Engineer: The target is a helix-turn-helix transcriptional regulator from a Pseudobdellovibrionaceae bacterium, and the binder is a nanobody, numbered straight along the chain.

Target sequence: MESILGSYLKQKRAVIGLSQSEVASHLGYSTAQYISNFERGVCQPSMKILARLAKLYKLNIDEFFDVVVEQQKQEIASYLYPKNKRKRSR

Starting binder, the first baseline: QVQLVESGGGLVRPGGSLRLSCAASGSTLIIPIMGWYRQAPGKQRELVARITLGRKTKYADSVKGRFTISRDNAKNAVYLQMNSLKPEDTAVYYCNAALDSSQTQEYWGQGTQVTVSS

The predicted pose of the binder on its target:
């Protein structure tokens, strides 16, 4: 299962036209690897980094909040339900 | 890049029910806004219902209380439960996916026919 938040961030970075290196530079990272890791779901940005990304990418805040919440729901479900068969819906 | 596939249309008698389904394929993108529009012959396409990732909904006045939109975020799917169907609901129903609240990037399905007739 690919990262909901990671995919969203990658799409929004592409829309605003920034490279991973440019984003890393704005966030104070010496390498684009952190941005790549966020986008692939290898790790998640801290809350402070999420806020900075929202500003840098000019994200709609309500939309972004929904994405972050959905990512957390999916992650929690993966720990609570064995062999995550993806049956979560509302 | 994003392909929307509708299903569930058909012919139904007045007072009947149908459930439309639409799934996004080709990518693992989560789509912030999904919805249904309809277009009857000779009329402009109109919003029927839309739903955000956080499940906030908006309905056309003509369908409130009869139609229910829902979504399955894990499947990138949106559904429209249509109850108490009337001949006036006859139209082609289009699935819509908006990647942005500003609506500058959106995708449309090919449409599925709903006919409400005796």
């Amino acid at each position: 299962m690919e990262s909901i938040l990671g995919s969203y961030l990658k799409q929004k970075r592409a829309v605003i036209g920034l490279s991973q290196s440019e984003v890393a530079s704005h966030l104070g990272y010496s390498t684009a690897q952190y941005i790549s890791n966020f986008e692939r779901g290898v790790c998640q940005p801290s809350m402070k980094i999420l806020a900075r990304l929202a500003k840098l990418y000019k994200l709609n805040i309500d939309e972004f909040f929904d994405v972050v919440v959905e990512q957390q729901k999916q992650e929690i479900a993966s720990y609570l339900y064995p062999k995550n068969k993806r049956k979560r819906s509302r | 890049q994003v392909q929307l596939v509708e299903s569930g249309g058909g012919l139904v008698r007045p007072g009947g029910s149908l459930r439309l389904s639409c799934a996004a394929s080709g990518s693992t993108l989560i789509i912030p806004i999904m919805g249904w529009y309809r277009q009857a012959p000779g009329k402009q396409r109109e919003l029927v219902a839309r739903i955000t990732l956080g499940r906030k909904t908006k309905y056309a006045d003509s369908v409130k209380g009869r139609f229910t939109i829902s979504r399955d975020n894990a499947k990138n799917a949106v559904y429209l439960q249509m109850n108490s169907l009337k001949p006036e609901d006859t139209a082609v129903y289009y699935c819509n996916a908006a990647l942005d609240s500003s609506q500058t990037q959106e995708y449309w399905g090919q449409g599925t026919q709903v006919t409400v007739s005796s």

Analyst: Everything here is computed, not measured: the structures are models, and each effect rests on how a structure prediction model scores the interface.

Engineer: Take T52S/S101N first, one mutation in CDR2 and one in CDR3. How does binding shift, if at all?

Analyst: It is predicted to shift downward, so the baseline stays as it was. The model settles on no reliable placement for either version, so there are no contacts to compare. Both mutations swap one polar side chain for another, and nothing shows which of them costs more.

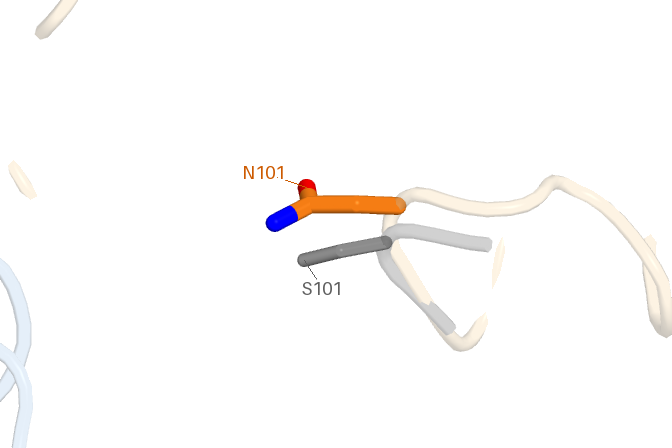
S101N in close-up, with the old side chain gray, the new one orange and any target residues blue; the old binder is laid onto the new pose, and no target residue is close enough to be drawn. The close-ups each come from a single predicted structure, whose polar contacts are dashed; only those that persist from model to model count as bonds in the text.

Engineer: Next is R55Y/D100I, which removes a positive charge from CDR2 and a negative one from CDR3. Classify the effect on interface affinity: enhancing, neutral or detrimental?

Analyst: Detrimental, by prediction, and the baseline is kept. Again neither version has a dependable pose. Two charges disappear at once, which may matter, but the pair can't be split into separate effects.

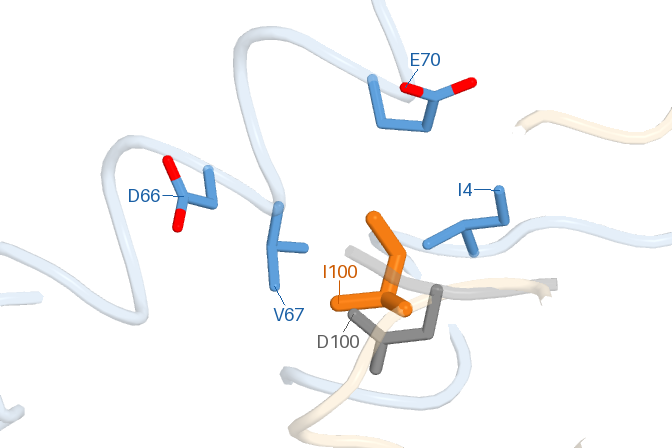
D100I in close-up, the old binder laid onto the new pose, with target residues I4, D66, V67 and E70.

Engineer: D100V changes that CDR3 aspartate alone, to a small greasy side chain. Would it be a step backward?

Analyst: Yes, binding is predicted to worsen, and the baseline doesn't change. This time the loss belongs to position 100 by itself. The likeliest reason is that a negative charge is gone, though without a trustworthy pose no contact confirms it.

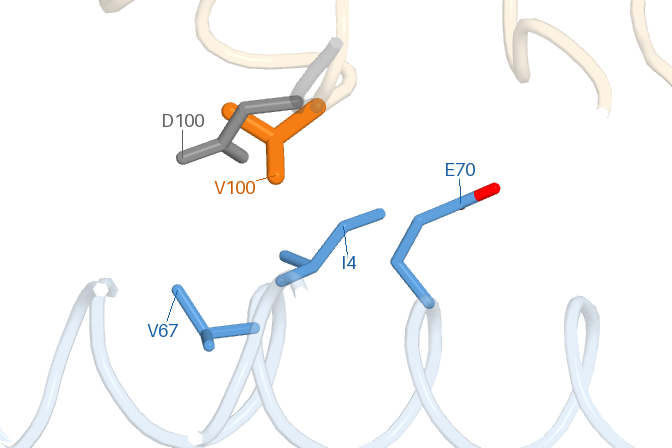
D100V in close-up, the old binder laid onto the new pose, with target residues I4, V67 and E70.

Engineer: T52Y/D100A puts a large aromatic ring in CDR2 and trims the aspartate to a methyl group. How should it be ranked against the baseline?

Analyst: Below it, the model predicts, so neither mutation is carried forward. Losing the charge at position 100 could account for this, but the tyrosine at 52 arrives in the same design and may share the blame. The interface remains unresolved in both versions.

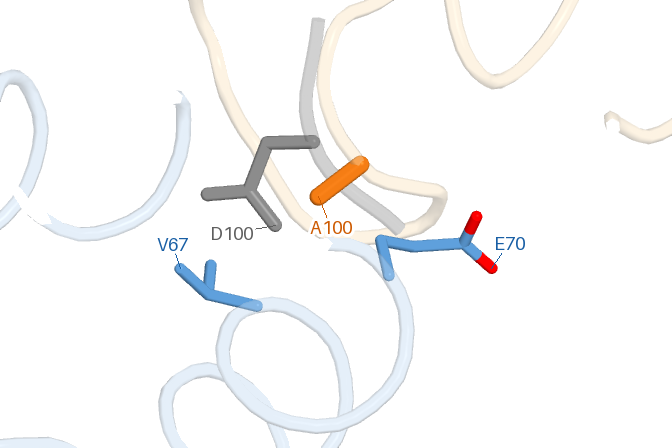
D100A in close-up, the old binder laid onto the new pose, with target residues V67 and E70.

Engineer: L53A/R55T shortens two neighboring CDR2 side chains. Is binding enhanced?

Analyst: No, it is predicted to be diminished, and the baseline stands. L53A gives up greasy bulk, while R55T gives up length and a positive charge. Either could hurt, and with no settled pose before or after, the contacts can't say which does.

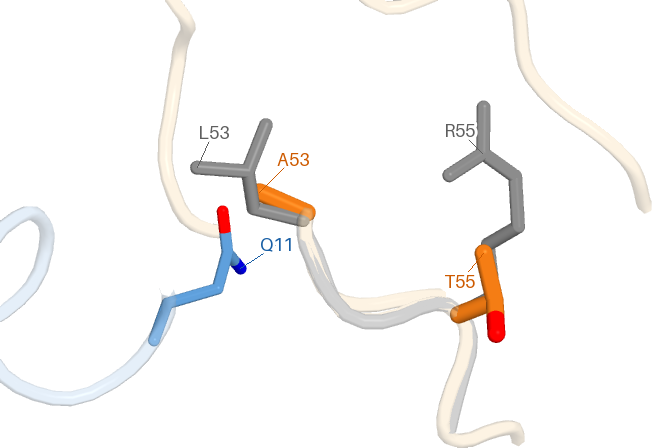
L53A and R55T in close-up, the old binder laid onto the new pose, with target residue Q11.

Engineer: L99R replaces a greasy CDR3 side chain with a long, positively charged one. Rate it: helps, hurts or neutral?

Analyst: Hurts, according to the prediction, and the baseline is retained. As a single mutation, it ties the loss to position 99. Arginine is much harder to bury than leucine, which is a plausible cause, but no reliable contact is available to test that.

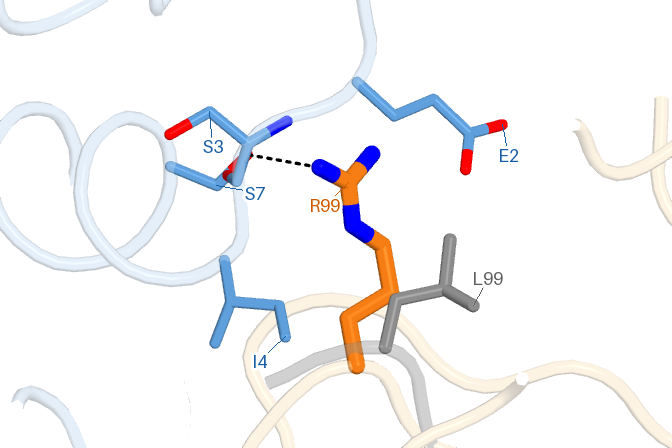
L99R in close-up, the old binder laid onto the new pose, with target residues E2, S3, I4 and S7.

Engineer: P32Y/R55G places an aromatic side chain in CDR1 and strips position 55 in CDR2 down to glycine. How does binding shift?

Analyst: Downward, in the model's estimate, leaving the baseline in place. Proline is rigid and glycine flexible, so both mutations may alter their loops as well as their side chains. Their effects can't be separated here, and neither version is placed with confidence.

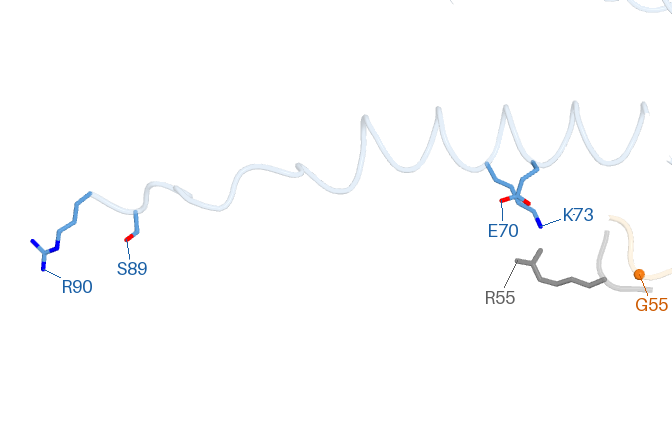
R55G in close-up, with target residues E70, K73, S89 and R90.

Engineer: Q103S shortens a polar CDR3 side chain. Enhancing, neutral or detrimental?

Analyst: Neutral: predicted affinity is about the same, and the baseline is not replaced. Serine keeps the position polar and uncharged, which may be why little changes. No contact is established for either residue.

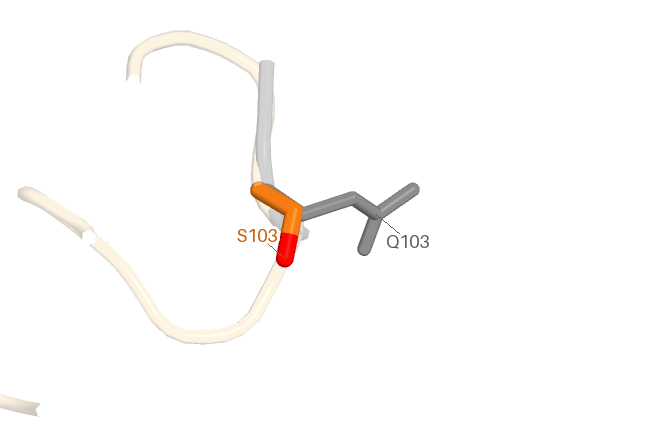
Q103S in close-up; no target residue is close enough to be drawn.

Engineer: D100H/Q105Y brings two ring-bearing side chains into CDR3. Would that be a step backward?

Analyst: Yes, the prediction is weaker binding, and the baseline holds. Histidine, like the other replacements tried at position 100, lacks aspartate's full negative charge. Q105Y changes too, however, so the loss isn't assigned to either one, and the pose is still unresolved.

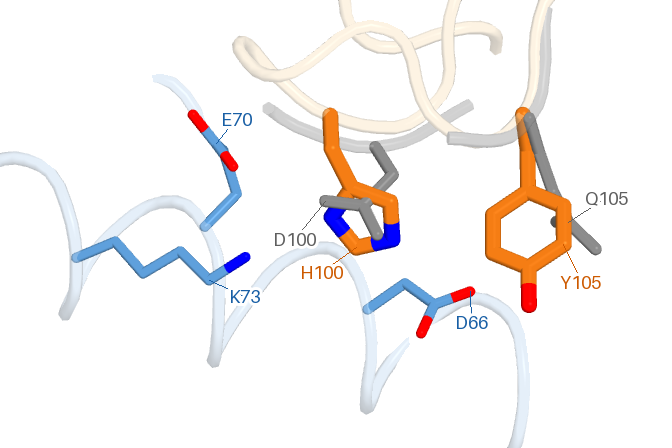
D100H and Q105Y in close-up, the old binder laid onto the new pose, with target residues D66, E70 and K73.

Engineer: D100G removes that side chain altogether. Where does it rank against the baseline?

Analyst: Below it, by prediction, so the aspartate stays. This is a second single mutation at position 100 with a loss. Valine and glycine differ in size and flexibility but both lack the charge, which makes the charge the simplest common explanation. It remains an inference, since no contact from D100 is resolved.

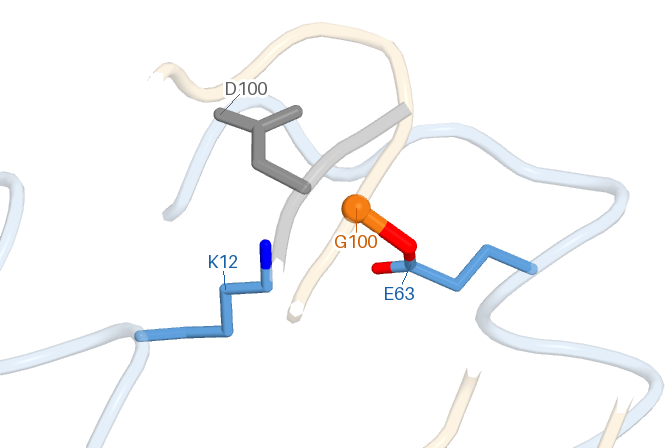
D100G in close-up, with target residues K12 and E63.

Engineer: I30V/R55H makes a slight trim to a greasy CDR1 side chain and swaps the CDR2 arginine for histidine. Is binding enhanced?

Analyst: Yes, and by a large margin in the prediction; both mutations enter the new baseline. The model now commits to a placement. The binder's V30 packs against I4, S7, Y8 and Q11 of the target, and its backbone hydrogen-bonds to Q11. H55 only grazes the target's K73. V30 has far more contact, but the two mutations came together, and isoleucine is greasy too, so the contacts don't explain the size of the gain.

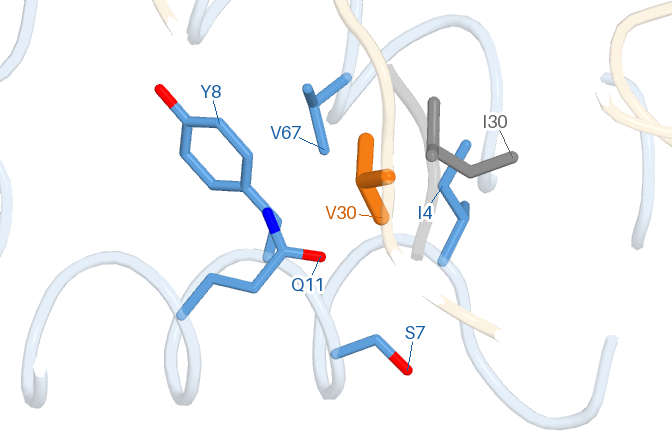
I30V in close-up, with target residues I4, S7, Y8, Q11 and V67.

Engineer: From that baseline, T52I turns a polar CDR2 side chain into a greasy one. Helps, hurts or neutral?

Analyst: Hurts, and the predicted loss is large, so T52 is kept. In the baseline, T52 lies at the edge of the interface, with slight contact to the target's D66. With I52 the confident placement is gone. A greasy side chain is a poor neighbor for an acid, which may contribute, but so light a contact hardly explains so big a drop.

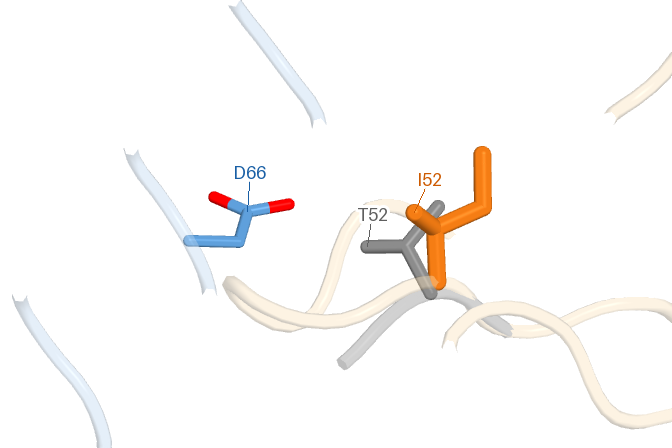
T52I in close-up, the variant laid onto the earlier design's pose, with target residue D66.

Engineer: G54V/L99G adds a branched side chain in CDR2 and removes one in CDR3. How does binding shift?

Analyst: Sharply downward, the model predicts, and the baseline is unchanged. Before the mutations, G54 lightly touches the target's D66, and the backbone of L99 hydrogen-bonds to its K12. Afterward there is no dependable pose. Extra bulk at 54 and extra flexibility at 99 are both possible causes, and this design can't tell them apart.

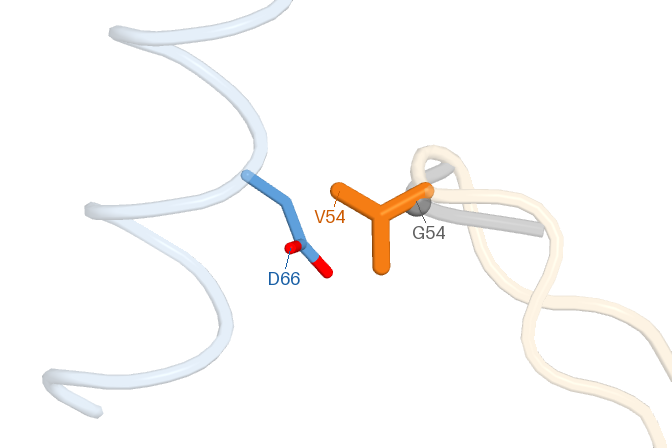
G54V in close-up, the variant laid onto the earlier design's pose, with target residue D66.

Engineer: L29M/S101Y changes one greasy CDR1 side chain for another and puts a tyrosine in place of a small CDR3 serine. Enhancing, neutral or detrimental?

Analyst: Enhancing, by prediction, and both mutations join the baseline. S101 had hydrogen bonds to the target's E63 from both backbone and side chain. Y101 keeps the backbone bond, packs along D62, E63 and D66, and gains a side-chain hydrogen bond to D66. M29 keeps L29's packing on Q11 and adds Y8. The pose also shifts, costing V30 its contacts with S7 and Y8 and its backbone bond to Q11. Tyrosine's size and polar hydroxyl suit this acidic patch, though the gain belongs to the pair.

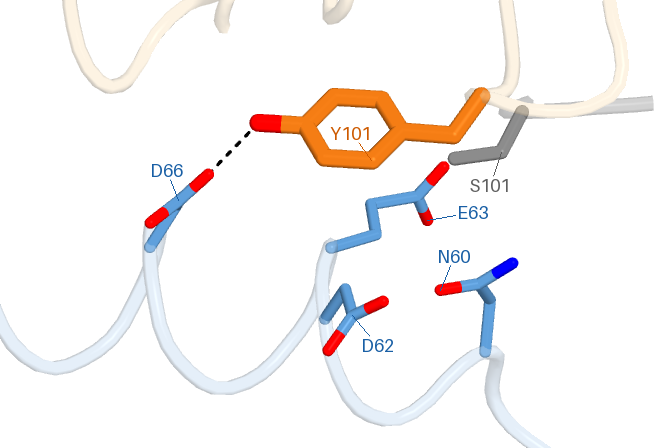
S101Y in close-up, with target residues N60, D62, E63 and D66.

Engineer: T28S/Y101V trims a CDR1 threonine to serine and replaces the new tyrosine with valine. A step backward?

Analyst: Yes, a long one in the prediction, so T28 and Y101 both stay. T28 hydrogen-bonds to the target's S7 through its backbone and to Q11 through its side chain, while Y101 spans D62, E63 and D66. The variant has no reliable placement. Valine can't replace tyrosine's side-chain hydrogen bond to D66, a likely part of the loss, but T28S may add to it.

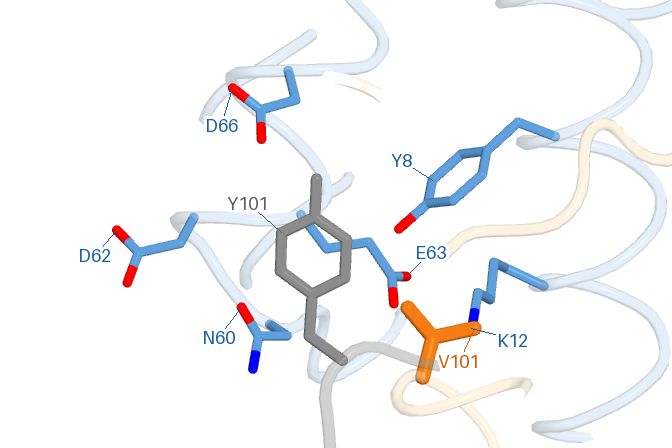
Y101V in close-up, the variant laid onto the earlier design's pose, with target residues Y8, K12, N60, D62, E63 and D66.

Engineer: P32L swaps a rigid CDR1 residue for a longer greasy one. How does it rank against the baseline?

Analyst: Above it, by prediction, and L32 is carried forward. P32 packs on the target's E63; L32 does so too and also reaches Y8. The pose shifts again: V30 regains S7, Y8 and its backbone bond to Q11, while M29 gives up Y8. Leucine's greasy reach toward an aromatic neighbor probably helps, and this mutation was made alone.

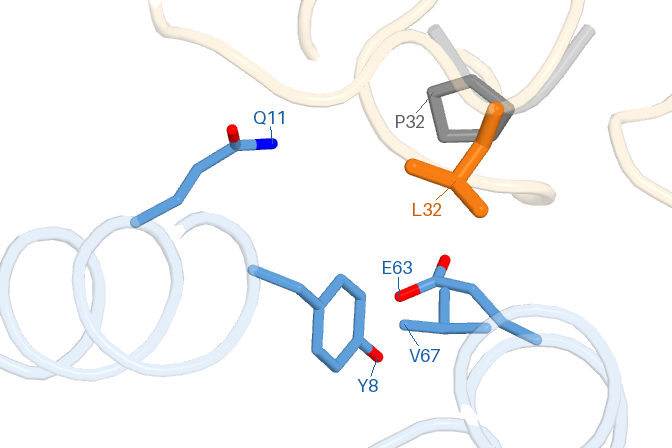
P32L in close-up, with target residues Y8, Q11, E63 and V67.

Engineer: Which design stands best overall, and what does it carry?

Analyst: The one with L29M, I30V, P32L, R55H and S101Y, predicted to bind far better than the start.

Best design: QVQLVESGGGLVRPGGSLRLSCAASGSTMVILIMGWYRQAPGKQRELVARITLGHKTKYADSVKGRFTISRDNAKNAVYLQMNSLKPEDTAVYYCNAALDYSQTQEYWGQGTQVTVSS

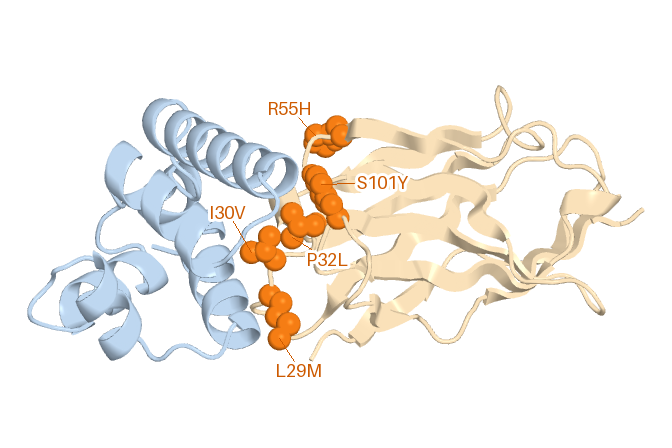
The whole complex, target pale blue and binder pale orange, with the side chains that differ from the start as orange spheres.

Engineer: So what does this target want from a binder?

Analyst: The predictions favor a greasy CDR1 set against a helical surface, beside a CDR3 tyrosine on an acidic patch. V30 packs on the target's I4, S7 and Y8, with a backbone bond to Q11, and L32 covers Y8 and E63. Both positions call for compact greasy side chains; tyrosine at 32 fared worse, though only alongside R55G.

In CDR2, L53 packs on I4, D66, V67 and E70, so greasy bulk seems worth keeping there; its one replacement, alanine, lost ground together with R55T. Position 52 is best left as threonine, since isoleucine alone was costly and serine and tyrosine lost in pairs. Histidine at 55 came with a gain, but its own share is unknown. In the framework, N73 packs on and hydrogen-bonds to the target's E70, a role for a polar side chain.

In CDR3, position 101 favors a large aromatic side chain that can also hydrogen-bond, facing D62, E63 and D66. Asparagine and valine there both appeared in losing pairs. Avoid replacing D100: all five substitutes lost, two of them as single mutations, although no contact shows why. Keep L99 as well, since arginine alone lost and glycine lost in a pair. Q103 looks tolerant, at least of serine.